A helical minibinder against an Actinomycetota phosphatase

The starting design was an 80-residue minibinder that laid its first and third helices against a mostly loop-built surface of an Actinomycetota phosphatase. All structures and outcomes here are computed predictions, not laboratory measurements.

Target: MQEPKRFWWARQRKLIALERPGGGGRSHRPQRRKAELAWLEANGVRFVVSTMTTRHNLSDYERLGLEHHHTPVASAETGAEALEELLAVLRRELRRAGAVAVHGNRHTDFVAAVCAAHLHETRGVDPAEGLAGAMEAGLGVTPEACALLGVDYEDAVQPRSAMAASTSAGRSVTT

Starting binder: GAAEKRRILVRFNKELQRASDRMSPSDFLEYLKQQYQEISSNSDPGSPLANSALEILGNIIEMTRDYVEELEEEQGIQPQ

The predicted pose of the binder on its target:
Amino acid sequence: MQEPKRFWWARQRKLIALERPGGGGRSHRPQRRKAELAWLEANGVRFVVSTMTTRHNLSDYERLGLEHHHTPVASAETGAEALEELLAVLRRELRRAGAVAVHGNRHTDFVAAVCAAHLHETRGVDPAEGLAGAMEAGLGVTPEACALLGVDYEDAVQPRSAMAASTSAGRSVTT
Amino acid sequence: GAAEKRRILVRFNKELQRASDRMSPSDFLEYLKQQYQEISSNSDPGSPLANSALEILGNIIEMTRDYVEELEEEQGIQPQ
């Protein structure tokens, strides 16, 4: 089995965001797909969401007995309905035993936003902090994905030390 | 404004998905290329709406082309 090259455990052992298992775009290899799917199963993944606009990988999920949901998303800019659909899917599927994987093709911005939105609604995590966590894990995040969550891109990419220094400069911050 | 642009692009996406349901992956790839060419040829170079539509089409074209190629490789490997 083989670890995916780019992934984020948004919830350790419960929710993982990644690029297409096997590699996104032209870097895709069938042997890598099998190895990465084995890795996902070994780490407890029992349900898979694909946001690819094609049916890539779905036959493998069926063959492996991995339950799945397919919601095509061409861009984060137009992904608001898909986001609401996927939040409902995550609410349902994360109550079950096992972990859920959410993937796109080579672009990870929408799946990062899905997982950040999930953390916000279930654990009160600020969406900017959730997206920053995705970037720290190595996912690409775009201004469009930030806008989907009502976040300015600059707030997600701003170093936490700069935010902390600003907060510690004075007395209690109230409006 | 930005809200109207977003609504137009969402409808455009839905129309593309409906077209995909009516066609083979190969036919859909050709349909997408035609739509890309029409928008590219008929739009002002700086149009934000046209640029967003071309980006959406480009993303779908890339994935659809890769999918068609994978299906062709599978067909070429399986004896009939």

On helix 1, K5 and K14 formed salt bridges with target E77 and E81. On helix 3, I60, M63 and Y67 rested against target A74 and the loop from M52 to H56, while E62, E69 and E70 paired with target arginines.

The first mutant carried A2→E and N13→S on helix 1. A2 had no steady contact, and N13 grazed target A74 and T78. Our calculations indicated that the pair favored complex formation, and it became the running best. S13 still brushed T78 and E2 lay near the like-charged E77, so the contacts do not explain the gain.

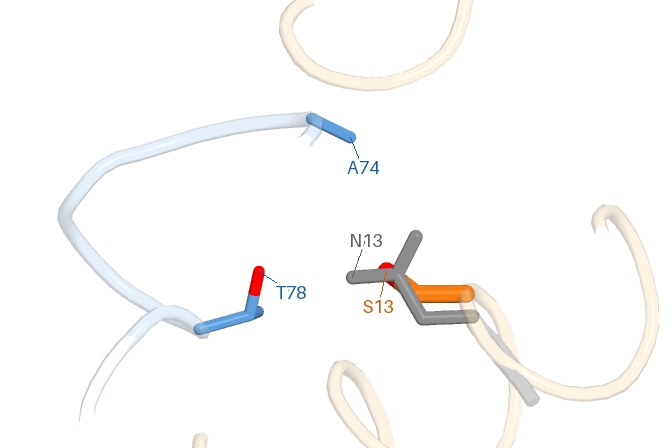
N13→S beside target A74 and T78, with the old side chain gray, the new one orange and target residues blue. Throughout, dashed lines are the polar contacts of just the one model drawn; the description keeps to bonds found in a majority of the models.

I56→H and E70→Y altered helix 3, where I56 skimmed target A74, S75 and T78 and E70 paired with R20 and R33. What they did was sharply reduce predicted binding. No reliable pose emerged; lost charge pairing and added bulk are both possible causes.

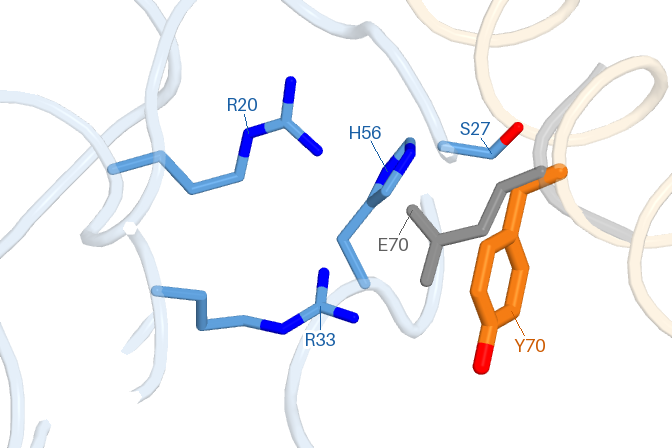
E70→Y laid onto the earlier pose, near target R20, R33 and H56.

L9→Y and S13→N changed residues in light contact with target T78 and, for L9, E77. Predicted recognition was far poorer than in the running best, and the binder could not be placed confidently. Asparagine had been accommodated in the starting design, so the larger tyrosine is the likelier culprit.

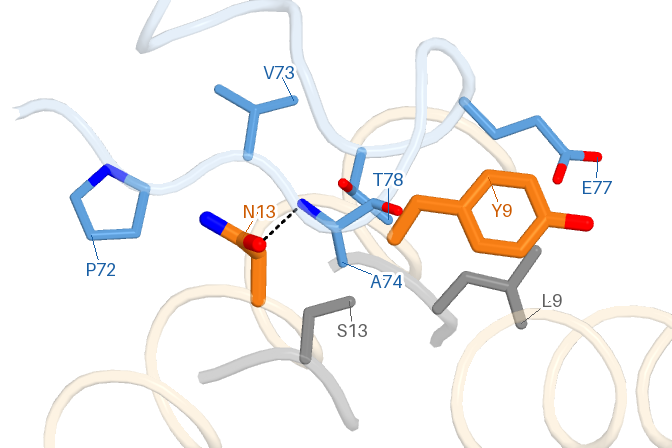
S13→N and L9→Y near target A74, E77 and T78.

N42→G changed a helix 2 residue with no steady contact, and M63→Q one packed against target M52, T53 and N105. The computed result was a large improvement, and both edits were carried forward. G42 remained unengaged, while Q63 hydrogen-bonded to the backbone and side chain of T53, and E70 engaged target H56. The amide plausibly satisfied polar groups that methionine could only cover, though its contribution was not isolated.

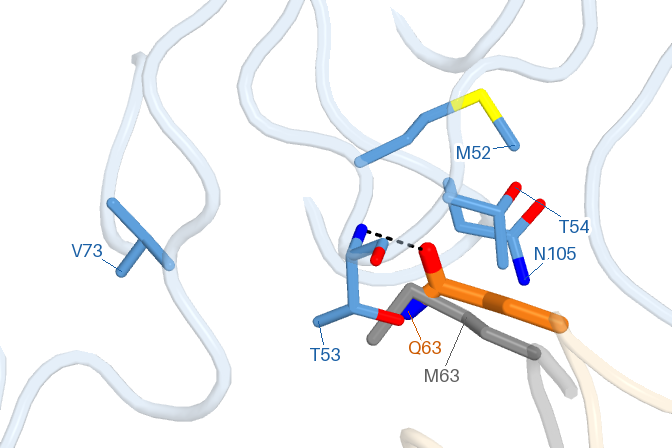
M63→Q among target M52, T53 and N105.

I60→P and E62→R replaced a residue packed on target T53 and A74 and one salt-bridged to R106. Predicted engagement fell far below the running best. P60 kept both neighbors, but R62 found no steady partner and K5 lost target E77. Proline probably strained the helix, and arginine would be repelled by R106.

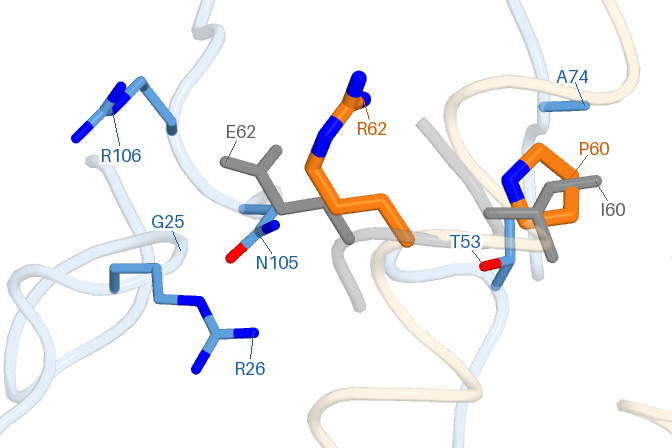
I60→P and E62→R near target T53, A74 and R106.

E62→Q and E70→H replaced the acids paired with target R106 and R33, the second also bonded to H56. The calculations found this roughly neutral for complex formation, and the running best stayed. Q62 still lay against R106, and H70 packed on target H28 and H56. Packing may have compensated for the missing salt bridges.

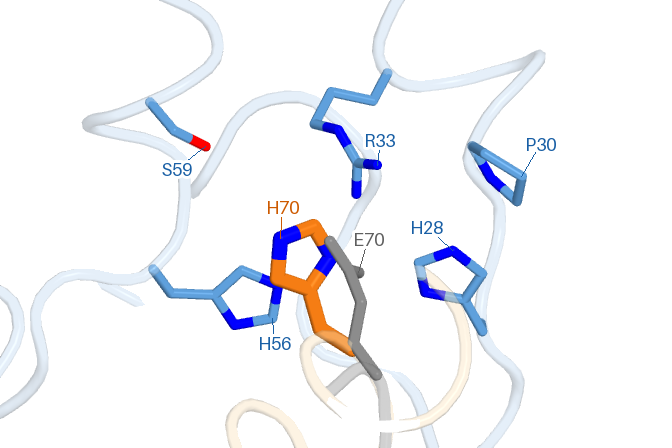
E70→H among target H28, R33 and H56.

Q63→L and Y67→N replaced the hydrogen-bond partner of target T53 and the ring lying on T54 and H56. Modelled binding dropped steeply, leaving no trustworthy pose. Leucine cannot make those bonds and asparagine covers much less surface, so either could have been responsible.

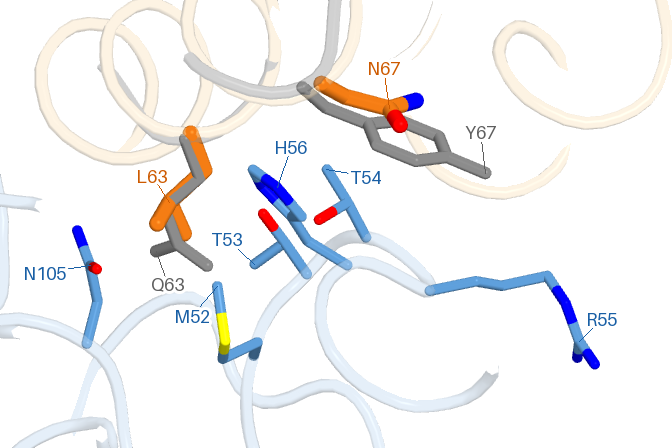
Q63→L and Y67→N laid onto the earlier pose, beside target T53, T54 and H56.

I56→Q and E70→T revisited the light contact around target A74 and the acid spanning R33 and H56. Recognition was predicted to be much poorer. Q56 packed on A74, but T70 only grazed target H56, probably being too short to fill that site.

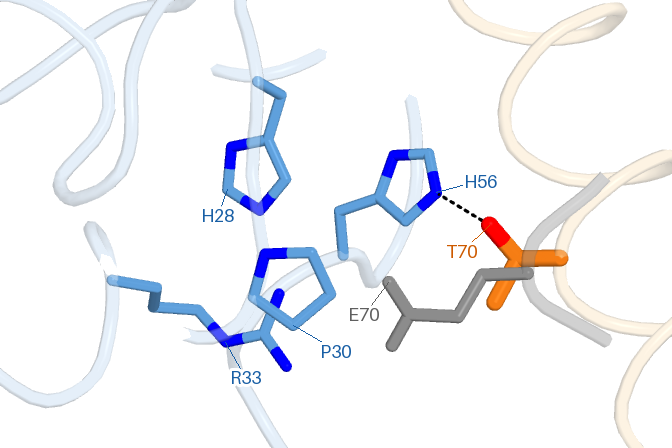
E70→T near target R33 and H56.

I56→T came with N59→K. I56 had skimmed target A74, S75 and T78, while N59 hydrogen-bonded to the A74 backbone and H107. This was a predicted setback. Both new residues merely brushed A74 and S75, suggesting that lysine could not replace the compact amide's two-sided bonding.

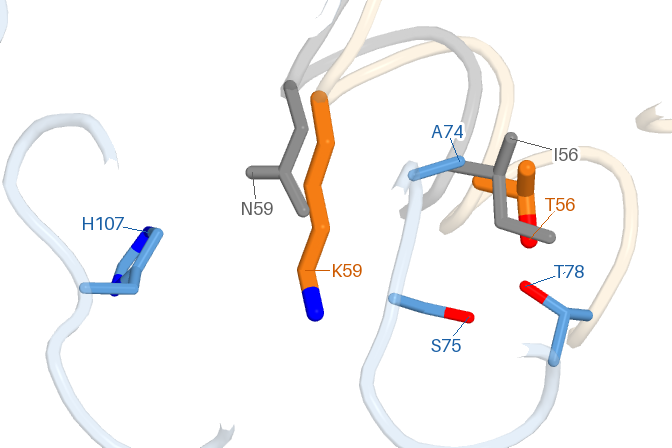
N59→K and I56→T near target A74, S75 and H107.

S52→T and E70→S changed a hydrogen-bond partner of target E77 and the acid at R33 and H56. Computed engagement was greatly reduced. T52 hardly reached E77, and although S70 bonded to R33, the binder shifted, breaking the contacts of N59 and I60 with target A74 and of Q63 with the T53 backbone. The new pose apparently offered too little in exchange.

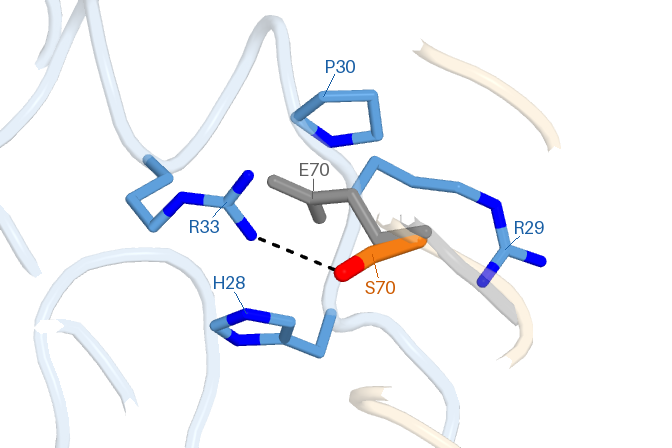
E70→S near target R29 and R33, with the old binder laid onto the new pose.

R6→K and Y67→T replaced a residue at the fringe of target E77 and the ring on T54 and H56. The calculations indicated that they strongly disfavored complex formation. K6 stayed peripheral, whereas T67 scarcely reached either partner and E70 stopped packing on target H56. Loss of the ring seems the likelier cause.

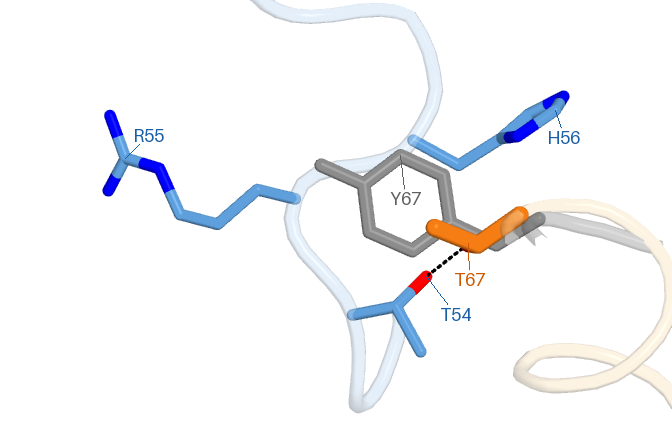
Y67→T beside target T54, R55 and H56.

K5→R and Q63→D changed the residues bonded to target E77 and T53. They left predicted binding about as it was and were not kept. R5 lost the salt bridge, but D63 retained both bonds to T53 and added one to target N105, as did binder D66. Hydrogen bonding may therefore matter more at 63 than exact length or charge.

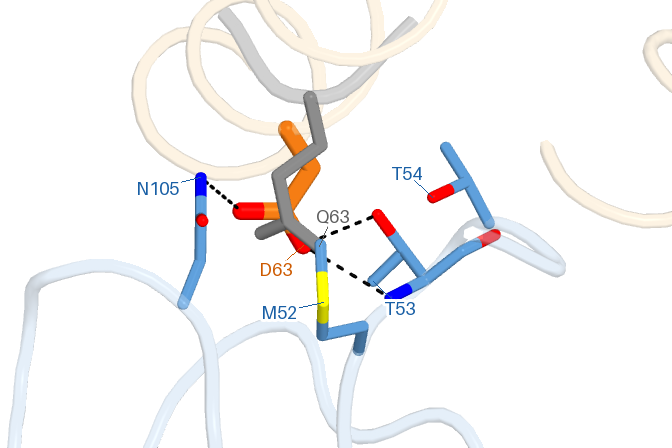
Q63→D among target M52, T53 and N105.

L9→Y and Y67→H replaced residues packed on target E77 and on T54 and H56, respectively. Modelled recognition was far poorer. Y9 added target T78, but H67 lost T54, and N59 and I60 came away from A74. Extra bulk on helix 1 may have displaced helix 3, or the smaller ring may have held it less well.

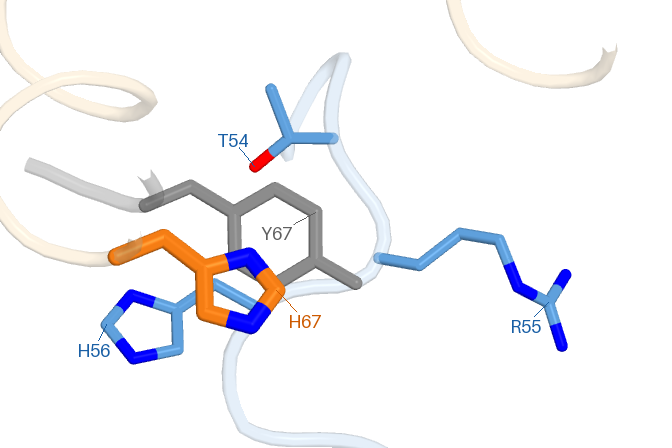
Y67→H beside target T54, R55 and H56.

N59→H and D66→R altered the link to target A74 and H107 and a salt bridge with R20. The prediction was a large setback. H59 kept the A74 backbone bond and packed on H107, while R66 only skimmed target R26 and H56. A positive charge among target arginines was probably the greater problem.

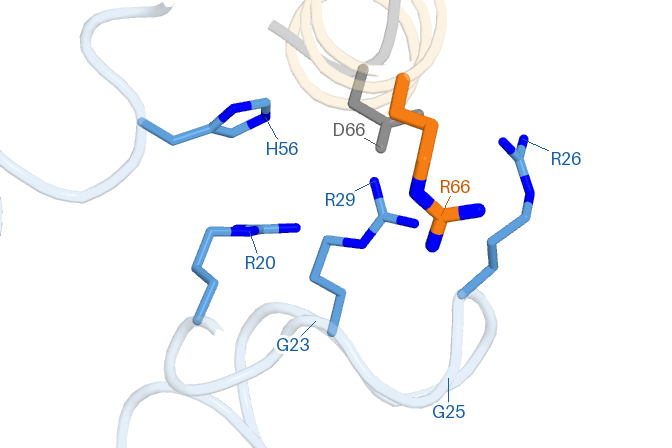
D66→R near target R20, R26 and H56.

D66→L and E70→R replaced the acids paired with target R20 and R33. Predicted engagement was far below the running best, with no dependable pose. Removing two negative charges and adding a positive one likely clashed with this basic patch.

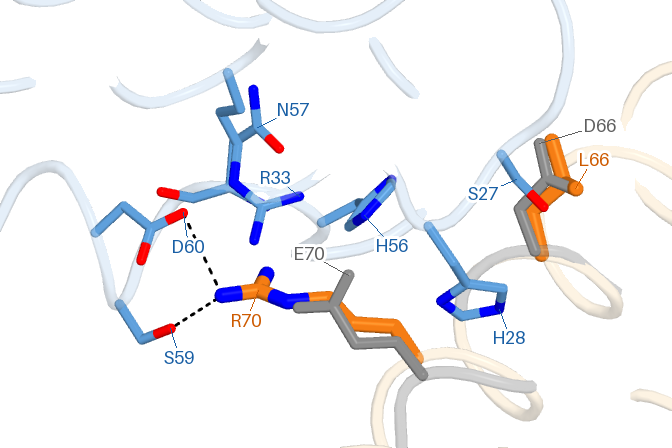
E70→R and D66→L near target H28, R33 and H56.

E62→N and Q63→F changed the partners of target R106 and T53. By calculation they strongly disfavored complex formation, and no convincing pose was found. Since uncharged glutamine had been tolerated at 62, I suspect the phenylalanine, which is bulky and cannot bond to T53, though asparagine's shorter reach may also have mattered.

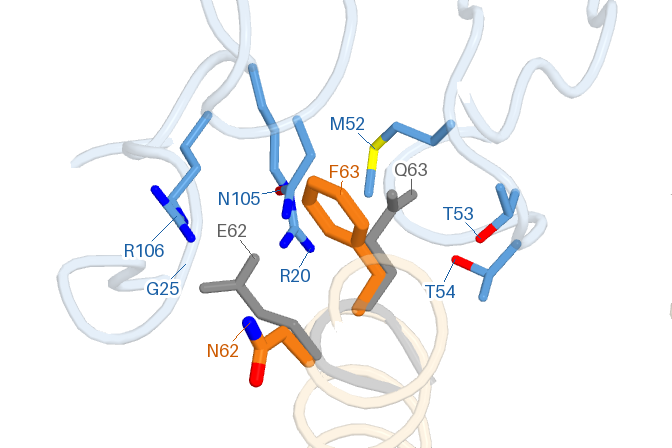
Q63→F and E62→N laid onto the earlier pose, near target T53, N105 and R106.

The best design overall was the fourth mutant, carrying A2→E, N13→S, N42→G and M63→Q. It had a confidently modelled interface and was predicted to bind far better than the start.

Final binder: GEAEKRRILVRFSKELQRASDRMSPSDFLEYLKQQYQEISSGSDPGSPLANSALEILGNIIEQTRDYVEELEEEQGIQPQ

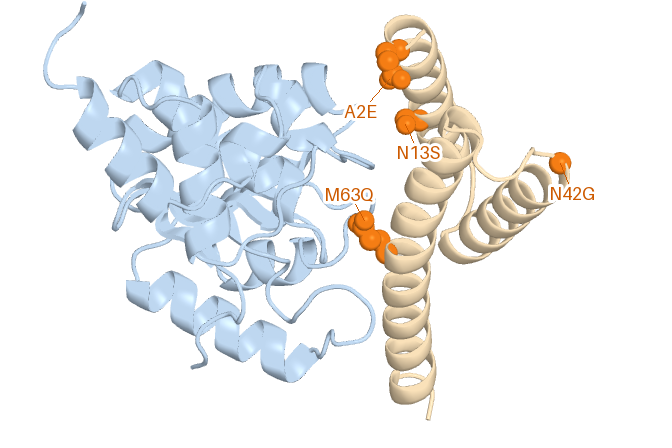
The final complex, target pale blue and binder pale orange, with side chains that differ from the start as orange spheres.

Because edits came in pairs, preferences at single positions remain inferences. The predictions favor a helix 3 with glutamine or aspartate at 63 to hydrogen-bond to target T53, asparagine at 59 between A74 and H107, isoleucine at 60 against T53 and A74, and tyrosine at 67 over T54 and H56. Acids at 62, 66 and 70 suit target R106, R20 and R33, although glutamine at 62 with histidine at 70 did about as well. On helix 1, the favored design kept L9 and V10 against target E77 and T78, with lysines facing E77 and E81.

The predictions argue against arginines facing the target's basic patch, leucine or phenylalanine in place of the polar residue at 63, smaller residues at 67, short ones at 70, tyrosine at 9 and proline within helix 3.